Student: A lone tryptophan sits on a helix at this site, with loops nearby. The target is methylated-DNA--protein-cysteine methyltransferase, a DNA repair protein from Halomonas, and the binder is a nanobody.

The target sequence is: MSHDTLDYYRPPDADALGLVLIRASAEGVTEIDFVDAETEPARPGPLTELAREQLAEYFAGSRRDFDLPLAPQGTDFQRRVWEALAGIPFGETRNYAELAEQLGSKGGQRAVGAANGRNPIAIVVPCHRVIGSDGRMTGYAGGIGRKRWLLAFEAGEVPMLLG

The starting nanobody is: QLQLQESGPGLVKPSETLSLTCTVSGGFVSSIFYLLGWIRQPPGKGLEWIGDISYSGSTNYNPSLENRVTISVDTSKNQFSLKLSSVTAADTAVYYCARGNVSSRGDPGKAVRGQGTLVTVSS

A model of the two together, with the target as the first chain:
């Protein structure tokens, strides 16, 4: 059992997004994940509080860029993919082939998609901003419904949520 | 408030290695959003980008310096560093550390920069 911190965040549209779990180590946020229930007791700390605050600001429309220490675990390739995702601005999208080319991995869009789907830090690492070249929604660990919601929200297509 | 502070020897002998550390306070070094970099200004000349390092460890060095430059990060100390080997008098400059964003690479106006430290290469 990790001695790390964890907490939960309830987004404004709980029916669409459900509950969010946040985990952090001494080095940074390690996980932001969609969960069905609070199955572990909360153990909040400074980093989980900061993450909750920034998520609240994001959903309120006052934050588009996150400023959090992140410590996701993964392979070197996975970390390179997640870093490339960070370059995708709020409200924009990229396709998997574009990201693969950016990473010097021409033809490697399936591997990029797999790494995108393995993103341990949802929302903050914006894997929802990557779509298929034909607009198909694939490779989102939180489910395609949540991906569509987040994209619509960032495009201004979801009404302002009560904060 | 985010602050970057350079530290290291102000005098380095020719052929030796220039070594500087940037200490970050009021902010973080460890994020996929950040580029951690070094810039210098030789006397009477403009700013020269030295290089940067991303979260994944990917480095991007000025081609004119690339064989002599190493940038590294120590997340446990909230620091990053520059080593420039085989220095000559031409390497005398004010050195700045900087934290930028991966989406704004190449825009020095959006990076947060330290106050700079003069390093003189002399016998």
């Amino acid at each position: 059992m990790s001695h790390d911190t964890l907490d939960y965040y309830r987004p404004p549209d709980a029916d669409a997004l459900g509950l969010v779990l946040i985990r952090a180590s001494a080095e940074g946020v390690t996980e932001i994940d969609f969960v069905d229930a609070e199955t572990e007791p909360a153990r909040p700390g400074p980093l989980t509080e900061l993450a909750r605050e920034q998520l609240a600001e994001y959903f309120a429309g006052s934050r588009r860029d996150f400023d959090l220490p992140l410590a996701p675990q993964g392979t070197d390739f996975q970390r390179r993919v997640w870093e490339a995702l960070a370059g995708i601005p709020f409200g924009e999208t990229r396709n998997y082939a574009e990201l693969a080319e950016q990473l010097g991995s021409k033809g490697g869009q399936r591997a990029v998609g797999a790494a995108n789907g393995r993103n341990p830090i949802a929302i903050v690492v914006p894997c929802h901003r990557v779509i298929g070249s034909d607009g198909r929604m694939t490779g989102y660990a939180g489910g395609i419904g949540r991906k569509r919601w987040l994209l619509a929200f960032e495009a201004g297509e979801v009404p302002m949520l009560l904060g | 408030q985010l602050q970057l502070q350079e530290s290291g020897p102000g005098l380095v002998k020719p052929s030796e290695t220039l070594s500087l550390t940037c200490t970050v306070s009021g902010g973080f070094v460890s994020s996929i959003f950040y580029l951690l970099g070094w810039i210098r200004q030789p006397p009477g000349k403009g700013l020269e980008w030295i290089g940067d390092i991303s979260y994944s460890g990917s480095t991007n060095y000025n081609p004119s310096l690339e064989n002599r430059v190493t940038i590294s990060v120590d997340t446990s100390k909230n620091q990053f560093s520059l080593k420039l080997s085989s220095v000559t008098a031409a390497d005398t400059a004010v050195y700045y550390c900087a934290r930028g964003n991966v989406s704004s690479r190449g825009d020095p106006g959006k990076a947060v920069r330290g106050q700079g430290t003069l390093v003189t290469v002399s016998s």

How are its variants judged?

Tutor: What each substitution does is inferred from a predicted complex, so structures and outcomes alike are computed, not measured. Each variant is made from the best design so far, the incumbent, and compared with it. Numbering runs sequentially along each chain and follows no antibody scheme.

Student: Begin with N101H, in CDR3. Is that variant predicted to be better, worse or tied?

Tutor: Far better, and it becomes the incumbent. The starting nanobody has no reliable placement on the target, whereas this variant settles with its His101 resting against target Asp65 and hydrogen-bonding to it. An imidazole offers both a hydrogen-bond donor and a flat surface, which may help anchor the loop beside that carboxylate.

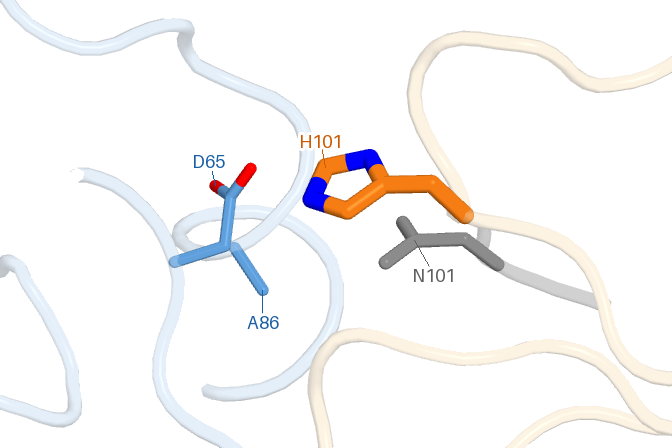
N101H beside target Asp65 and Ala86, with the old side chain in gray, the new one in orange and target residues in blue. Here and below, any dashes link polar atoms that lie close in one sampled model; the text goes by what most predictions agree on, which may be fewer bonds.

Student: With F28V in CDR1, would you expect a stronger or weaker binder?

Tutor: Much weaker, by the prediction, so Phe28 stays. Its ring lies against target Leu50, Asp67, Leu68 and Pro69, and with valine no convincing complex forms. Valine is hydrophobic too, but its short, branched side chain probably cannot span this largely nonpolar patch.

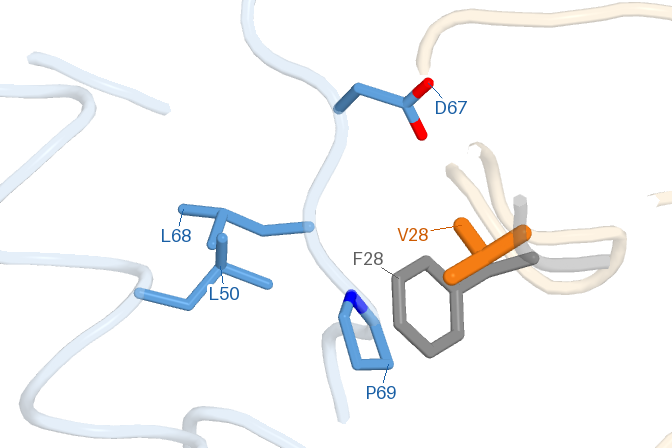
F28V with target Leu50, Asp67, Leu68 and Pro69.

Student: Would Y55F, in CDR2, tighten or loosen the modelled grip?

Tutor: It tightens the predicted grip and is carried forward. Binder Tyr55 touches target Leu70 and hydrogen-bonds to its backbone. Phenylalanine gives up that bond but contacts both Leu70 and Pro72, keeping its own backbone bond to target Glu83. Elsewhere, binder Phe28 gains a backbone hydrogen bond to target Asp67, and binder Ser30 meets target Pro69. The plain ring may sit better against leucine and proline, repaying the lost bond.

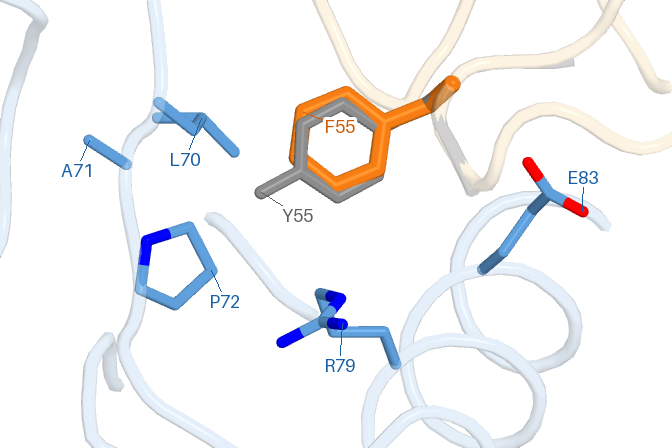
Y55F with target Leu70, Pro72, Arg79 and Glu83.

Student: Does the H101R variant gain or lose affinity against the incumbent?

Tutor: It loses a great deal of predicted affinity. Arginine forms a salt bridge with target Asp65 in place of histidine's hydrogen bond and close packing, and binder Ser30 loses touch with target Pro69. Pairing opposite charges looks attractive, but an exposed salt bridge competes with water, and the compact ring seems to fit better than a long, flexible chain.

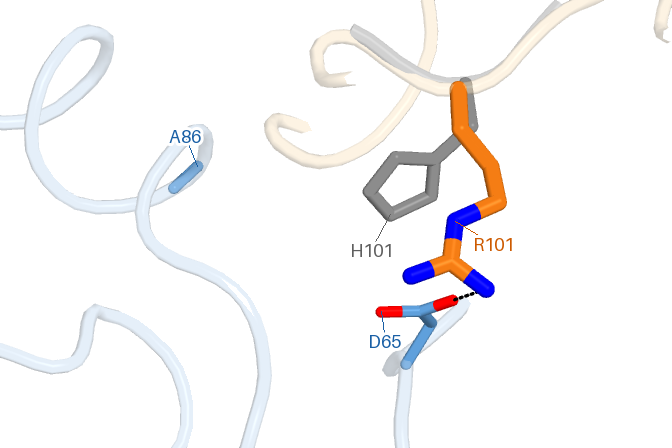
H101R near target Asp65 and Ala86.

Student: How would you tag I32D, in CDR1: better, worse or a tie?

Tutor: Far worse in the prediction. Binder Ile32 nestles among target Leu70, Glu83, Ala86, Val125 and that tryptophan, Trp82. With aspartate, the nanobody has no dependable position. The likely cost is stripping water from a charge to place it in a mostly hydrophobic spot, with the acidic Glu83 close by.

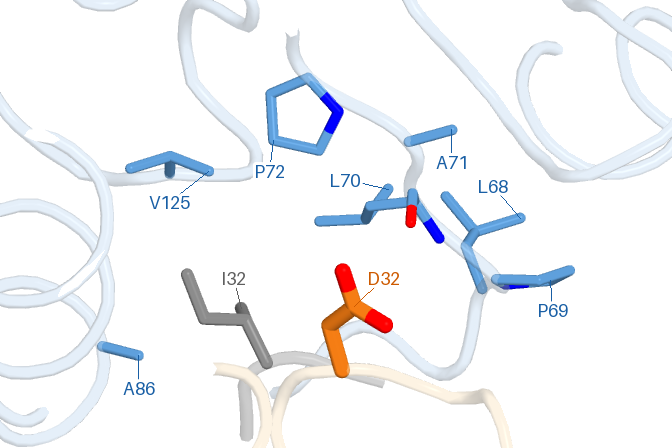
I32D among target residues including Leu70, Ala86 and Val125.

Student: If F28Y were made, would you call the result stronger or weaker?

Tutor: Neither; predicted binding is comparable, and the incumbent keeps Phe28. Tyrosine still covers target Leu50, Leu68 and Pro69, though the contact and backbone bond with Asp67 go. Binder His101 also stops packing against target Asp65, and binder Val102 leaves target Ala86. Set beside the valine result, this suggests that a broad ring on the nonpolar patch matters most at this position.

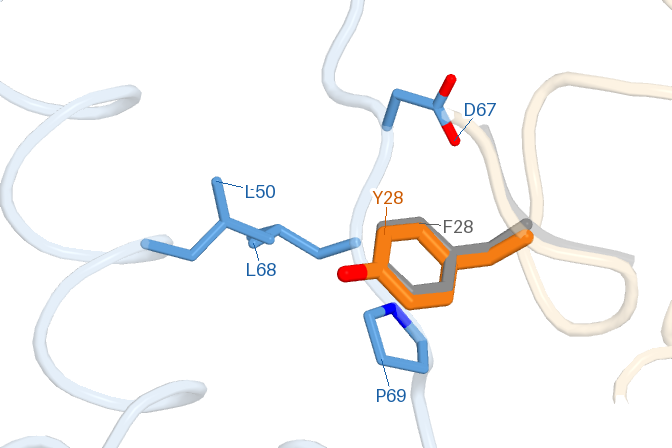
F28Y beside target Leu50, Asp67, Leu68 and Pro69.

Student: Would Y34I, also in CDR1, tighten or loosen the hold?

Tutor: It is predicted to loosen it greatly. Binder Tyr34 leans on target Asp67, and the isoleucine variant cannot be placed with any certainty. A branched aliphatic group probably cannot reproduce the reach and flat face of the ring, and it offers an aspartate nothing polar.

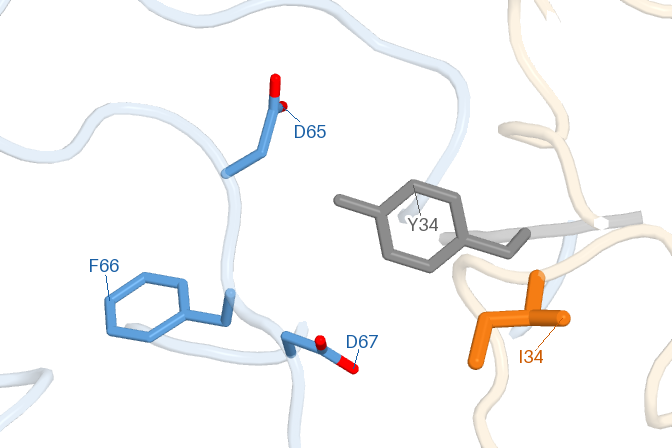
Y34I with target Asp65, Phe66 and Asp67.

Student: Does S31M, in the same loop, gain or lose affinity?

Tutor: Computed affinity drops sharply. Binder Ser31 only grazes target Phe66, Asp67 and Leu68, yet methionine leaves no well-defined complex. Light contact need not mean spare room: serine may lie so close to the target loop that a longer side chain has nowhere to go.

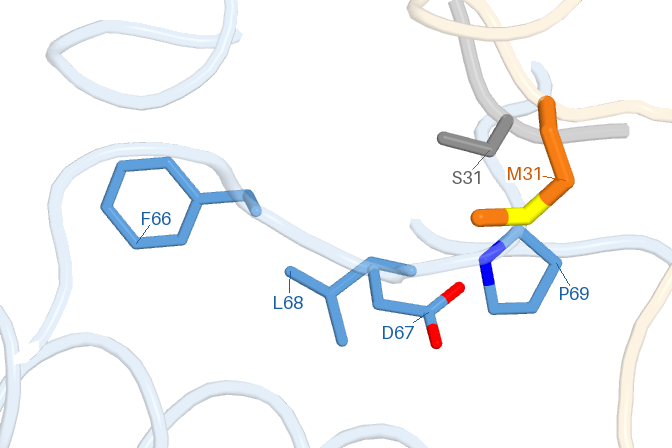
S31M beside target Phe66, Asp67, Leu68 and Pro69.

Student: Next door is S30L. Better, worse or tied?

Tutor: Far worse, as modelled. Binder Ser30 rests on target Pro69, and its backbone hydrogen-bonds to the backbone of target Leu70. Leucine preserves the bond but loses the proline contact, while binder Ser56 parts from target Arg80. Where two backbones approach so closely, extra bulk may disturb how the loops sit.

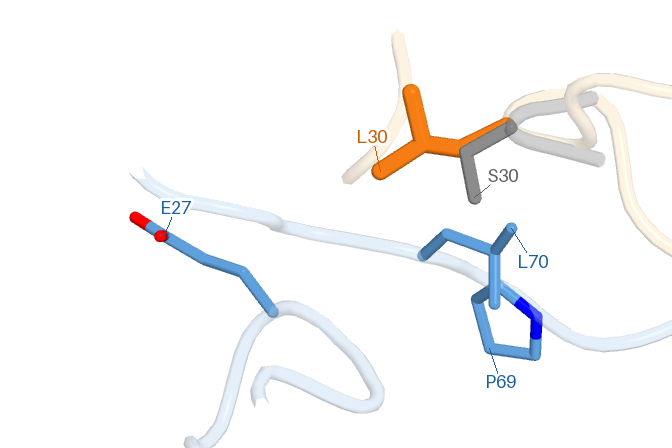
S30L with target Glu27, Pro69 and Leu70.

Student: Would Y34N make a stronger or weaker binder?

Tutor: A weaker one, according to the prediction. Asparagine merely brushes target Asp67, where tyrosine lies against it. Binder Phe28 also loses its backbone bond to Asp67, and binder Ser30 its contact with target Pro69. The setback is milder than with isoleucine, perhaps because a polar group suits these acidic surroundings, but neither replaces the ring.

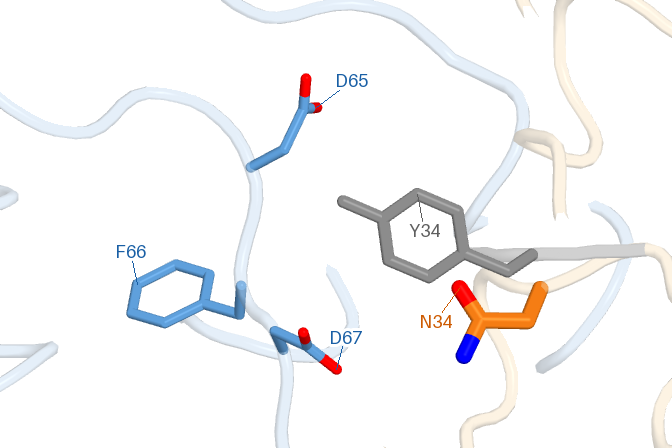
Y34N near target Asp65, Phe66 and Asp67.

Student: And S31N: does the grip tighten or loosen?

Tutor: The modelled grip loosens. Asparagine replaces serine's faint contacts with a hydrogen bond to target Asp67. However, the backbone bond from binder Phe28 to that aspartate disappears, as do the contacts of binder Ser30 with target Pro69 and binder Val102 with target Ala86. Accommodating the larger side chain appears to cost its neighbours more than the new bond returns.

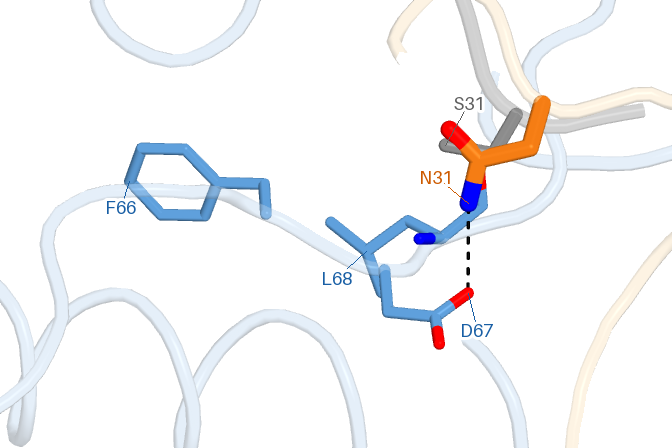
S31N with target Phe66, Asp67 and Leu68.

Student: Explain whether G27K, early in CDR1, gains or loses affinity.

Tutor: It loses heavily in predicted affinity. Binder Gly27 just skims target Asp67; lysine finds no lasting partner, and the nanobody shifts. Binder Phe33 now touches target Leu70, while binder Tyr34 and His101 hydrogen-bond to target Asp67 and the Phe66 backbone, respectively. But binder Phe28 loses its hold on target Leu50 and Asp67. Glycine may permit a loop shape that seats the neighbouring ring.

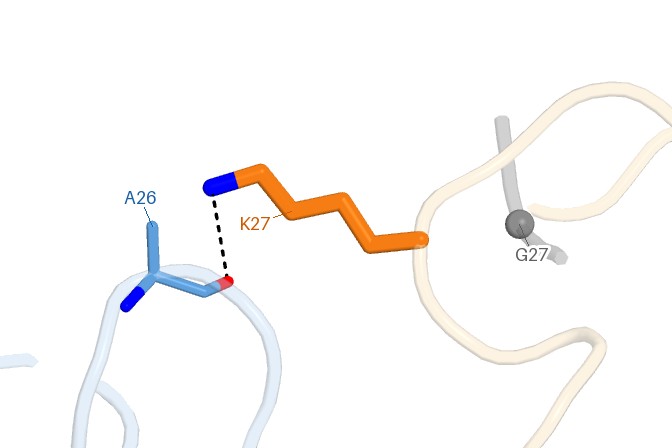
G27K near target Ala26, with the old binder laid onto the new pose.

Student: Which tag fits S31D: better, worse or tie?

Tutor: Worse, by a wide predicted margin. Serine's light touch on target Phe66, Asp67 and Leu68 gives way to no credible binding arrangement. Repulsion from Asp67 could contribute, but since methionine and asparagine also do poorly, limited space is the likelier common cause.

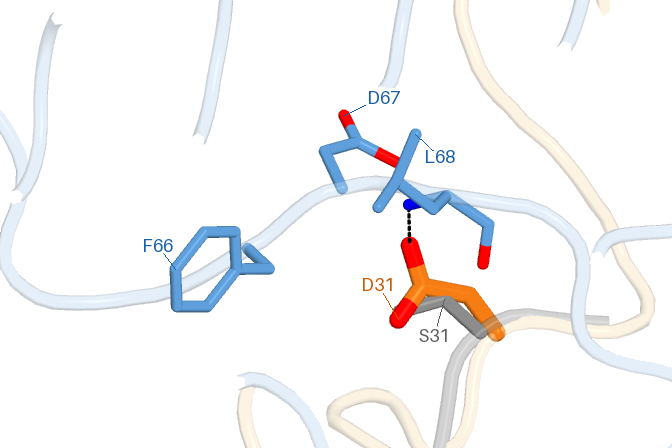
S31D beside target Phe66, Asp67 and Leu68.

Student: Is the binder stronger or weaker with S30I?

Tutor: It is expected to be much weaker. The incumbent's Ser30 contacts target Pro69 and pairs backbones with target Leu70, whereas the isoleucine variant has no settled position. As with leucine, size is a plausible problem, and branching right next to the backbone may make the pairing harder still.

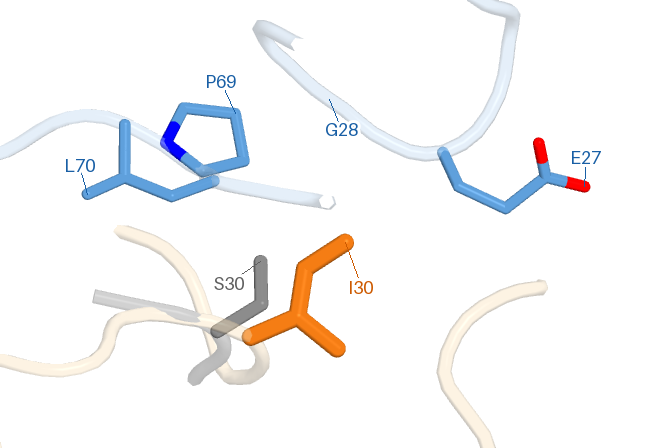
S30I with target Glu27, Gly28, Pro69 and Leu70.

Student: Would F33Y, in CDR1, tighten or loosen the grip?

Tutor: It tightens the predicted grip greatly, and this variant becomes the incumbent. Binder Phe33 lies against target Asp65, Phe66, Ala86 and Val124. Tyrosine retains the packing with Asp65, Phe66 and Ala86, and trades the Val124 contact for a hydrogen bond to that residue's backbone. The ring seems already positioned to deliver a hydroxyl there, so the bond probably needs little rearrangement.

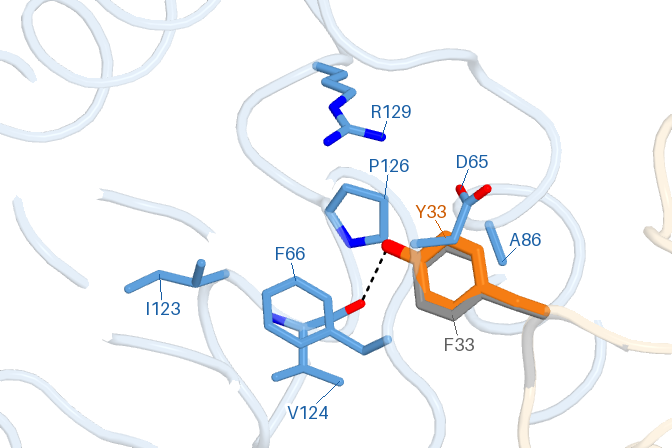
F33Y among target residues including Asp65, Phe66, Ala86 and Val124.

Student: Against that incumbent, does S30D gain or lose affinity?

Tutor: It loses much of its computed affinity. In this incumbent, binder Ser30 holds target Leu70 only backbone to backbone, yet aspartate leaves the complex ill defined, so the contacts alone do not explain the loss. Aspartate is larger than serine, like the other replacements here, and its charge may also sit badly near target Glu27.

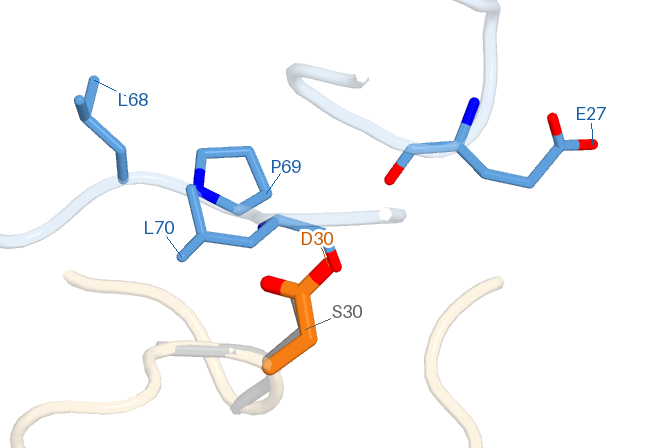
S30D laid onto the earlier design's pose, with target Glu27, Leu68, Pro69 and Leu70.

Student: How about G109E, in CDR3: better, worse or tied?

Tutor: A predicted tie, so the incumbent keeps Gly109. Neither glycine nor glutamate makes a persistent contact with the target. The position appears to lie outside the interface, where added size and charge matter little.

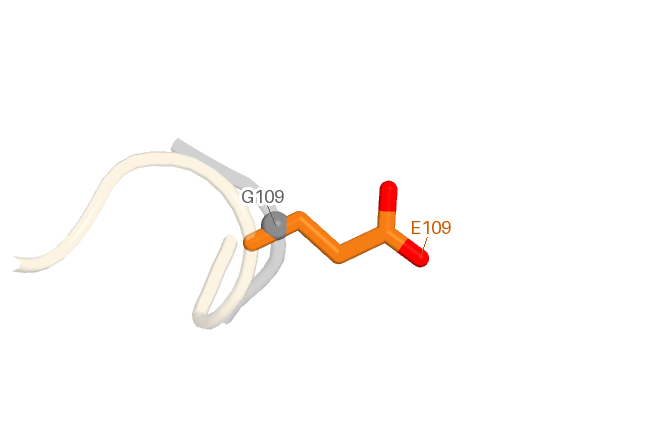
G109E, with no target residue close enough to be drawn.

Student: Which design comes out best overall?

Tutor: The one carrying N101H, Y55F and F33Y. It ranks far above the start, and its interface is predicted with confidence.

Its sequence is: QLQLQESGPGLVKPSETLSLTCTVSGGFVSSIYYLLGWIRQPPGKGLEWIGDISFSGSTNYNPSLENRVTISVDTSKNQFSLKLSSVTAADTAVYYCARGHVSSRGDPGKAVRGQGTLVTVSS

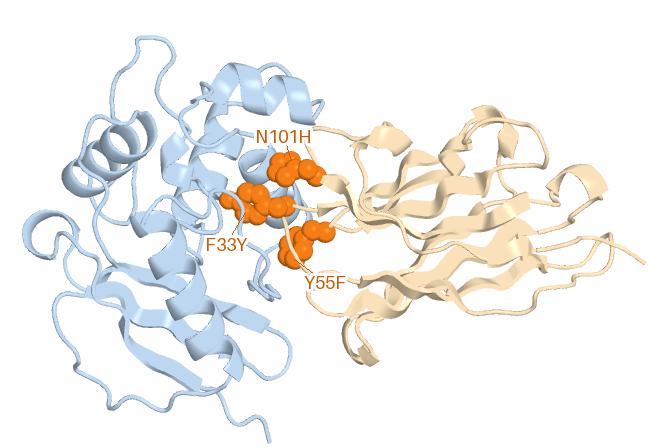
The final complex, with the target in pale blue, the binder in pale orange and the side chains from F33Y, Y55F and N101H as orange spheres.

Student: So what does this target want from a binder?

Tutor: The predictions favor a CDR1 fitted closely along the target loop from Asp65 to Leu70. On the binder, that means an aromatic ring at 28, hydrophobic Ile32 against target Trp82 and its neighbours, Tyr33 reaching the backbone of target Val124, and Tyr34 against target Asp67. They also favor keeping binder Gly27, Ser30 and Ser31 small; in the final design, the serines hydrogen-bond to the target backbone at Leu70 and Phe66, respectively.

In CDR2 they favor the nonpolar ring of Phe55, which ends up against target Leu70, Pro72 and Arg79, and in CDR3 the compact His101 at target Asp65. Binder Ser54 and Ser56 hydrogen-bond to target Glu83, and binder Arg99 forms a salt bridge with target Asp67, though no variant tests those positions.

They disfavor lysine at binder position 27, bulk or negative charge at 30 and 31, aspartate at 32, loss of the rings at 28 and 34, and arginine at 101. A ring hydroxyl has to be judged by its surroundings: it is predicted to help at 33, make little difference at 28 and hinder at 55.